The target is an arginine transporter from Rhodobacterales.

Target sequence: MRFPLIAATAALILTTAVAAEAGPVSRACLASDSKARSYALCRCLQQVANQTLDRSDQRLAAKIFRKPQMAQDIKMSDSRSHEVFWTKYKSFGATASRSCS

Starting nanobody, numbered sequentially along its chain: EVQLVESGGGVVQPGRSLRLSCAASGFTIDSYDMHWVRQAPGKGLEWIGNIWYNGNTNYNPSLKSLVTISRDDSTNTLYLQMNSLRAEDTAIYYCARIRGLSILGISDEDDIASWGKGTLVTVSS

All structures and outcomes that follow are computed predictions, with no laboratory measurement behind them.

The first variant is Y53→L + I106→E. In CDR2, Y53 lies against target D33, S34 and P68 and hydrogen-bonds to the backbone of F65, while I106 in CDR3 rests on target W86, Y89 and K90. It seems that the pair, placed in the starting design, is highly unfavorable to predicted binding. No reliable pose emerges, but a charged glutamate plausibly suits the aromatic patch poorly, and leucine lacks the tyrosine hydroxyl. The starting design remains the current lead.

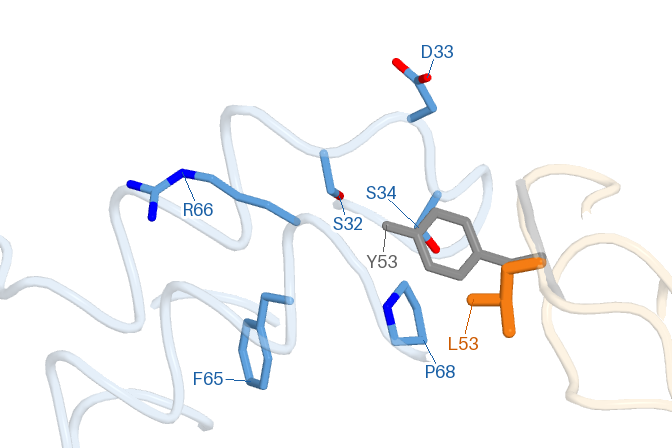
Y53→L is overlaid on the earlier pose near target D33, S34, F65 and P68, with the old side chain gray, the new one orange and target residues blue. The close-ups each come from a single predicted structure, whose polar contacts are dashed; the discussion ignores those that don't recur across predictions.

L104→H + G105→Y alters neighbors in CDR3. L104 contacts target F65, F92 and G93, with a backbone hydrogen bond to Y89, and G105 grazes target I64, P68 and A71. Set against the current lead, the variant shows far inferior predicted binding. Its placement is uncertain; histidine may be too polar for the phenylalanines, and tyrosine may not fit where glycine sat.

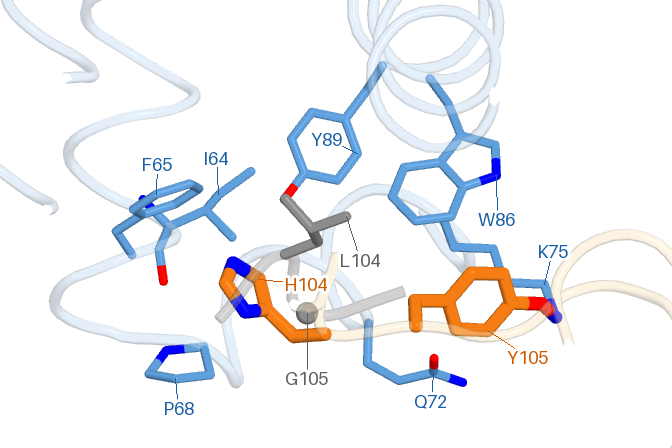
L104→H + G105→Y is shown with target I64, F65, P68 and Y89.

In D30→S + S102→A, the CDR1 aspartate being replaced forms a salt bridge with target K35, and the CDR3 serine only brushes target P68. Predicted affinity, with the current lead as reference, decreases. The complex is not modelled with confidence. Losing the charge that pairs with the lysine is a reasonable explanation, although the two swaps cannot be separated.

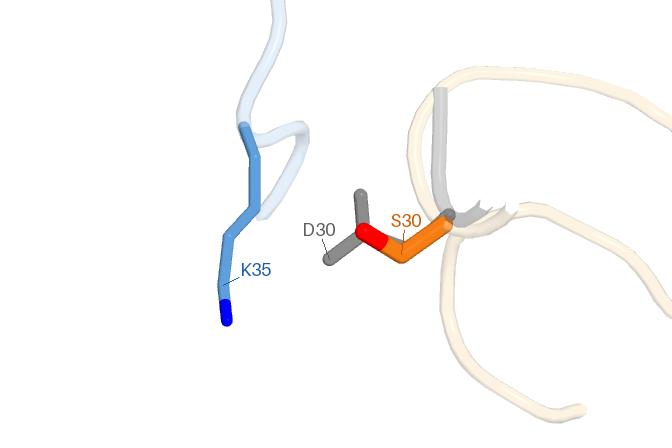
D30→S is overlaid on the earlier pose beside target K35.

L104→W + I106→F puts aromatic rings in place of the leucine on target F65, F92 and G93 and the isoleucine on target W86, Y89 and K90. Here the swaps lower predicted binding, and no dependable pose results. Both positions remain hydrophobic, which suggests that size and shape also matter on this surface.

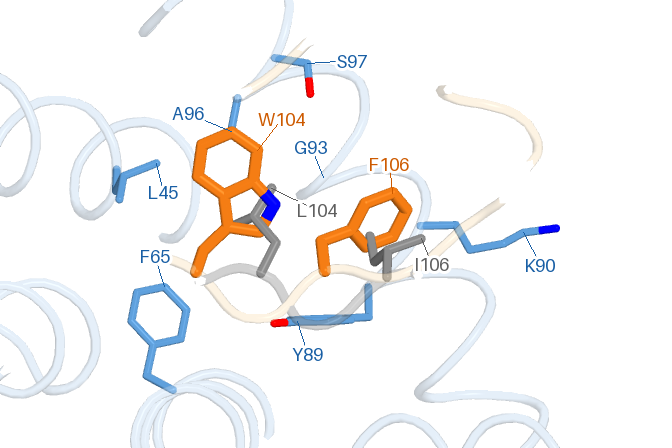
L104→W + I106→F is shown with target F65, Y89, K90 and G93.

W52→L + L101→M changes a CDR2 tryptophan that covers target P68, Q69 and Q72 and a CDR3 leucine that meets target L41. It seems that these swaps are highly favorable to predicted binding, and the variant becomes the current lead. L52 retains target P68 and Q72, while M101 lies against target A96. Binder I103 gains contact with target S32, binder I106 a backbone hydrogen bond to target Q72, and binder E109 a salt bridge to target K75, although binder Y53 loses its hydrogen bond. The smaller residue at 52 and the flexible one at 101 may together let CDR3 settle more closely.

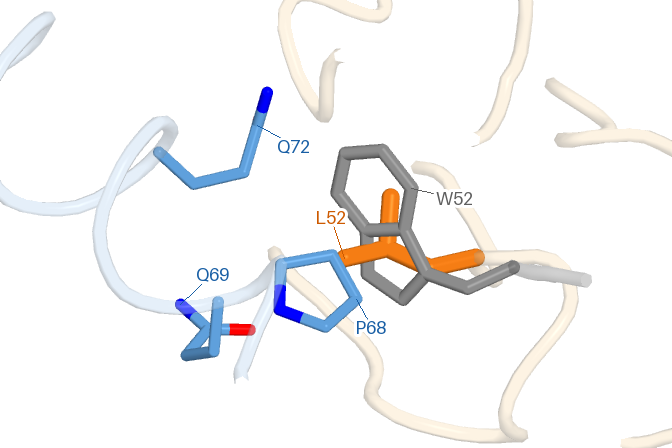
W52→L is shown with target P68, Q69 and Q72.

T57→A + S107→A removes hydroxyls from T57 in CDR2, which skims target Q69, and S107 in CDR3, which skims target Q72 and K75. The variant is set against the current lead, and its computed binding is found to be far inferior. It has no trustworthy pose, and such marginal contacts do not explain so large a loss.

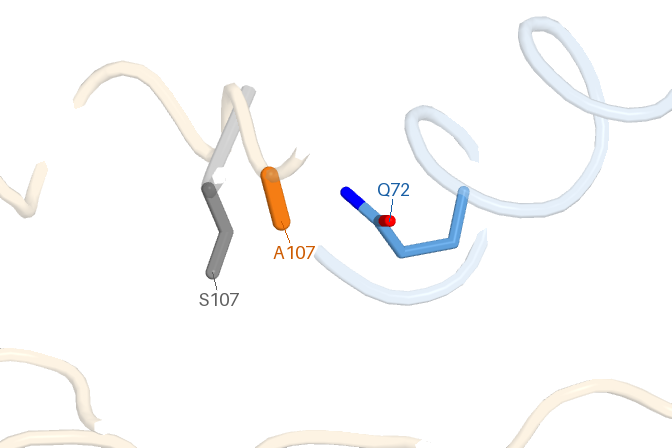
S107→A is shown beside target Q72.

L52→Y + N58→Y falls within CDR2, where L52 touches target P68 and Q72, and N58 hydrogen-bonds to target Q69 while leaning on Q72. Expected affinity decreases relative to the current lead. Y52 contacts target P68 and Q69, but Y58 finds no lasting partner. Binder Y53 recovers its hydrogen bond, whereas binder I103 loses target S32 and S34, and binder G105 loses a backbone hydrogen bond to target Q72. This partial return to the starting arrangement suggests that bulky rings here hinder the seating of CDR3.

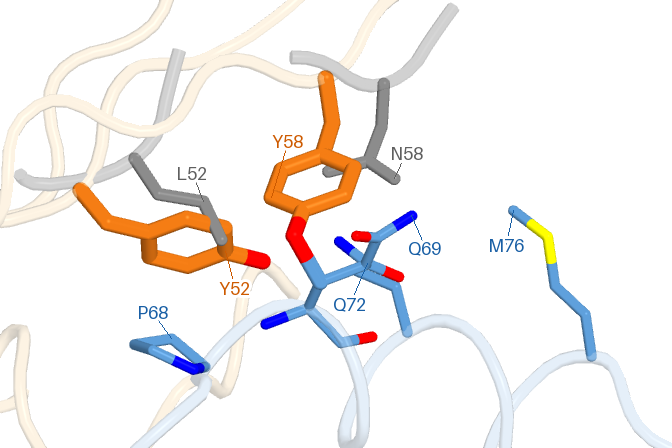
L52→Y + N58→Y is shown with target P68, Q69, Q72 and M76.

G105→F + D108→T replaces the glycine whose backbone bonds to target Q72 and a CDR3 aspartate that forms salt bridges with target K75 and K90. Here the swaps sharply lower modelled binding, leaving the binder's position unresolved. Threonine cannot balance the lysines' charge, and a phenyl ring may crowd the loop.

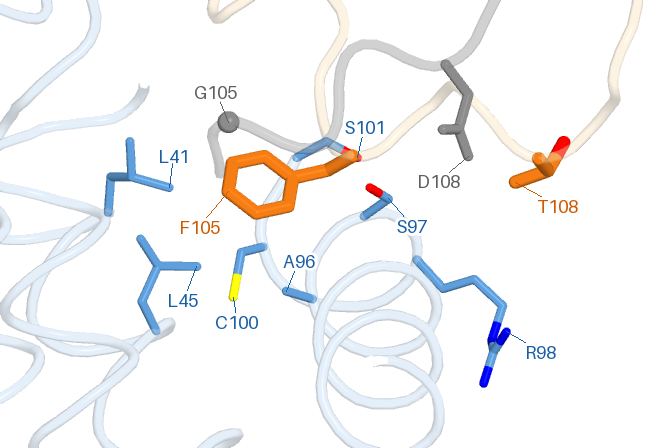
G105→F + D108→T is overlaid on the earlier pose, with target L41, L45, A96 and S97 among the residues drawn.

I98→A + S107→A trims two CDR3 residues: I98 has no persistent target contact, and S107 lightly touches target Q72 and K75. It seems that the pair is favorable to predicted binding, and both swaps join the current lead. The alanines engage the target as little as their predecessors, but binder M101 now reaches target C100, so an indirect adjustment of the loop is plausible. Since S107→A is tolerated here, T57→A becomes the likelier cause of the earlier loss.

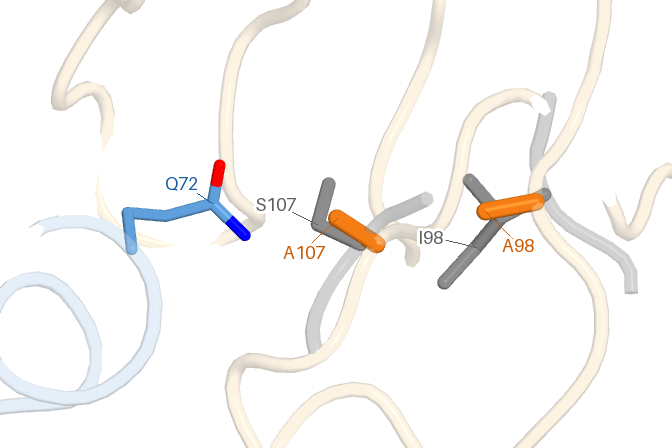
I98→A + S107→A is shown with target Q72.

G100→T + M101→N makes a stretch of CDR3 more polar. G100 just reaches target S97, and M101 rests on target L41 and C100. Set against the current lead, the variant has far inferior predicted binding. T100 contacts target S97, but N101 only grazes target A36 and L41, and binder I103 loses target S32. New contacts from binder D108 to target W86 and from binder D110 to target K90 apparently do not compensate. Asparagine is probably too short and polar for the methionine's nonpolar site.

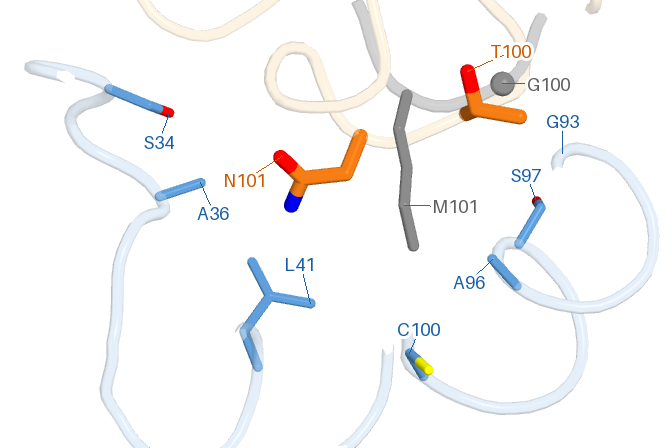
G100→T + M101→N is shown with target A36, L41, S97 and C100.

L52→G + S102→N removes the side chain lying on target P68 and Q72 and enlarges a serine that now has no stable target contact. Computed affinity decreases steeply from that of the current lead. No convincing pose is obtained, but glycine would presumably leave the proline uncovered and make CDR2 more flexible.

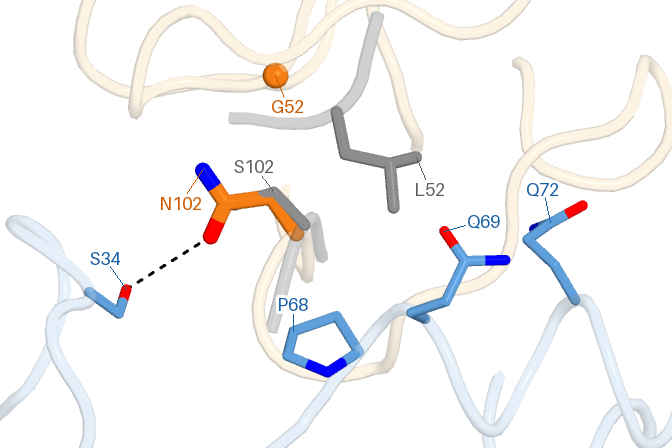
L52→G + S102→N is shown with target S34, P68, Q69 and Q72.

L52→V + G100→A shortens the same leucine on target P68 and Q72 and adds a methyl group at the edge of target S97. Here the swaps greatly lower predicted binding. V52 makes no sustained contact, and A100 remains peripheral. Binder D30, W47 and N50 lose their respective links to target K35, M76 and Q72, while binder D73 takes over that lysine and binder M101 engages target A96 and S97. Valine may be too short to keep the CDR2 side in place.

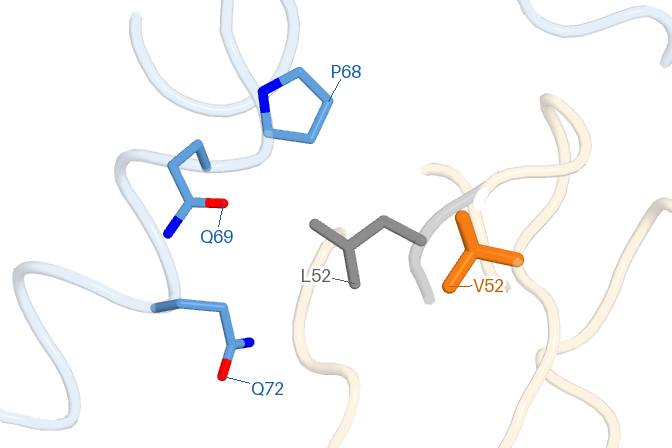
L52→V is shown with target P68, Q69 and Q72.

N50→W + D108→K exchanges a CDR2 asparagine hydrogen-bonded to target Q72 and the aspartate paired with target K75 and K90. It seems that this combination, placed in the current lead, is strongly unfavorable to expected binding. The geometry is uncertain, but a lysine facing lysines should be repelled, and tryptophan is unlikely to reproduce the compact polar contact.

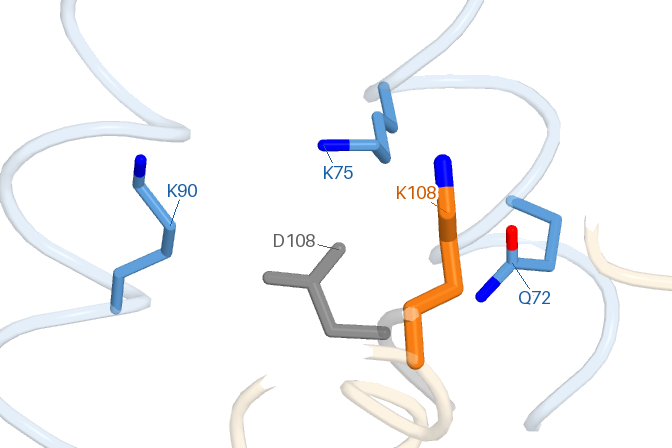
D108→K is shown with target Q72, K75 and K90.

G100→T + L104→F changes the glycine bordering target S97 and the leucine that sits on target F65 and G93 with a backbone bond to Y89. Compared with the current lead, its modelled binding is found to be far inferior. T100 meets target G93, and F104 keeps the leucine's contacts while spreading over target Y89, F92 and A96. Binder M101 gains target S97, yet binder W47, N50 and L52 lose target M76, Q72 and P68, respectively. Added bulk in CDR3 may tilt the nanobody, improving local packing at the expense of the CDR2 side.

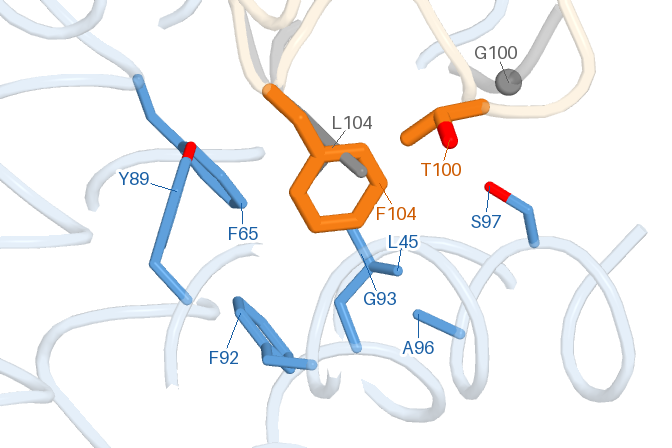
G100→T + L104→F is shown with target F65, Y89, F92, G93 and A96.

L52→H + G105→I alters two partners of target Q72: the leucine, which also covers target P68, and the glycine, which bonds through its backbone. Predicted affinity, with the current lead as reference, decreases greatly, and the binder cannot be placed reliably. Histidine may suit the proline less well, and branched isoleucine may obstruct the close approach that glycine allows.

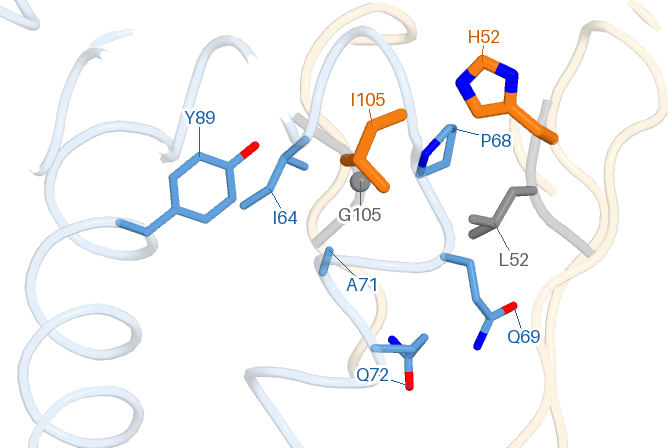
L52→H + G105→I is shown with target I64, P68, A71 and Q72.

D30→E + N58→H lengthens the acid paired with target K35 and replaces the asparagine that hydrogen-bonds to target Q69 and touches Q72. Here the swaps lower computed binding by a wide margin, with no well-defined pose. Because the negative charge is preserved, the loss may reflect altered reach at 30, altered hydrogen bonding at 58, or both.

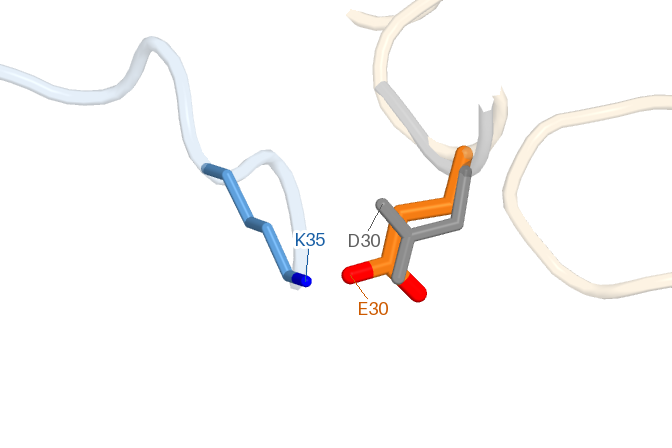
D30→E is overlaid on the earlier pose beside target K35.

The best design overall carries W52→L + I98→A + L101→M + S107→A. Its interface is confidently modelled, and its predicted binding is far better than that of the starting nanobody.

Final sequence: EVQLVESGGGVVQPGRSLRLSCAASGFTIDSYDMHWVRQAPGKGLEWIGNILYNGNTNYNPSLKSLVTISRDDSTNTLYLQMNSLRAEDTAIYYCARARGMSILGIADEDDIASWGKGTLVTVSS

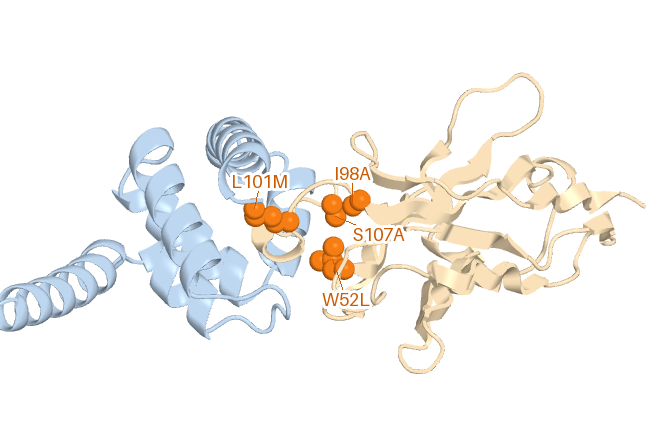
The whole final complex is shown with the target pale blue, the binder pale orange and the side chains that differ from the start as orange spheres.

Against this target, the predictions favor a CDR3 with hydrophobic but nonaromatic side chains at its center: M101 on target L41 and C100, I103 on target C29, S32, S34 and F65, L104 on target F65 and G93, and I106 on target W86 and Y89. They also favor glycine at 105, within a stretch of backbone that hydrogen-bonds to target Q72 and Y89, and the paired alanines at 98 and 107. Acidic residues answer the surrounding lysines, with binder D30 facing target K35, binder D108 facing target K75 and K90, and binder E109 facing target K75.

In CDR2, the preferred arrangement is a medium-sized leucine at 52 on target P68 and Q72, tyrosine at 53 on target S34 and P68, and asparagines at 50 and 58 bonded to target Q72 and Q69, supported by framework W47 on target M76. The predictions disfavor variants that put rings at 104 to 106, polar side chains at the hydrophobic positions, or smaller or aromatic residues at 52, as well as those that disturb D30, T57, D108 or the two asparagines. Because every swap is tested with a partner, these preferences are inferences from pairs. Taken together, they favor keeping CDR2 and CDR3 seated at once over enlarging any single contact.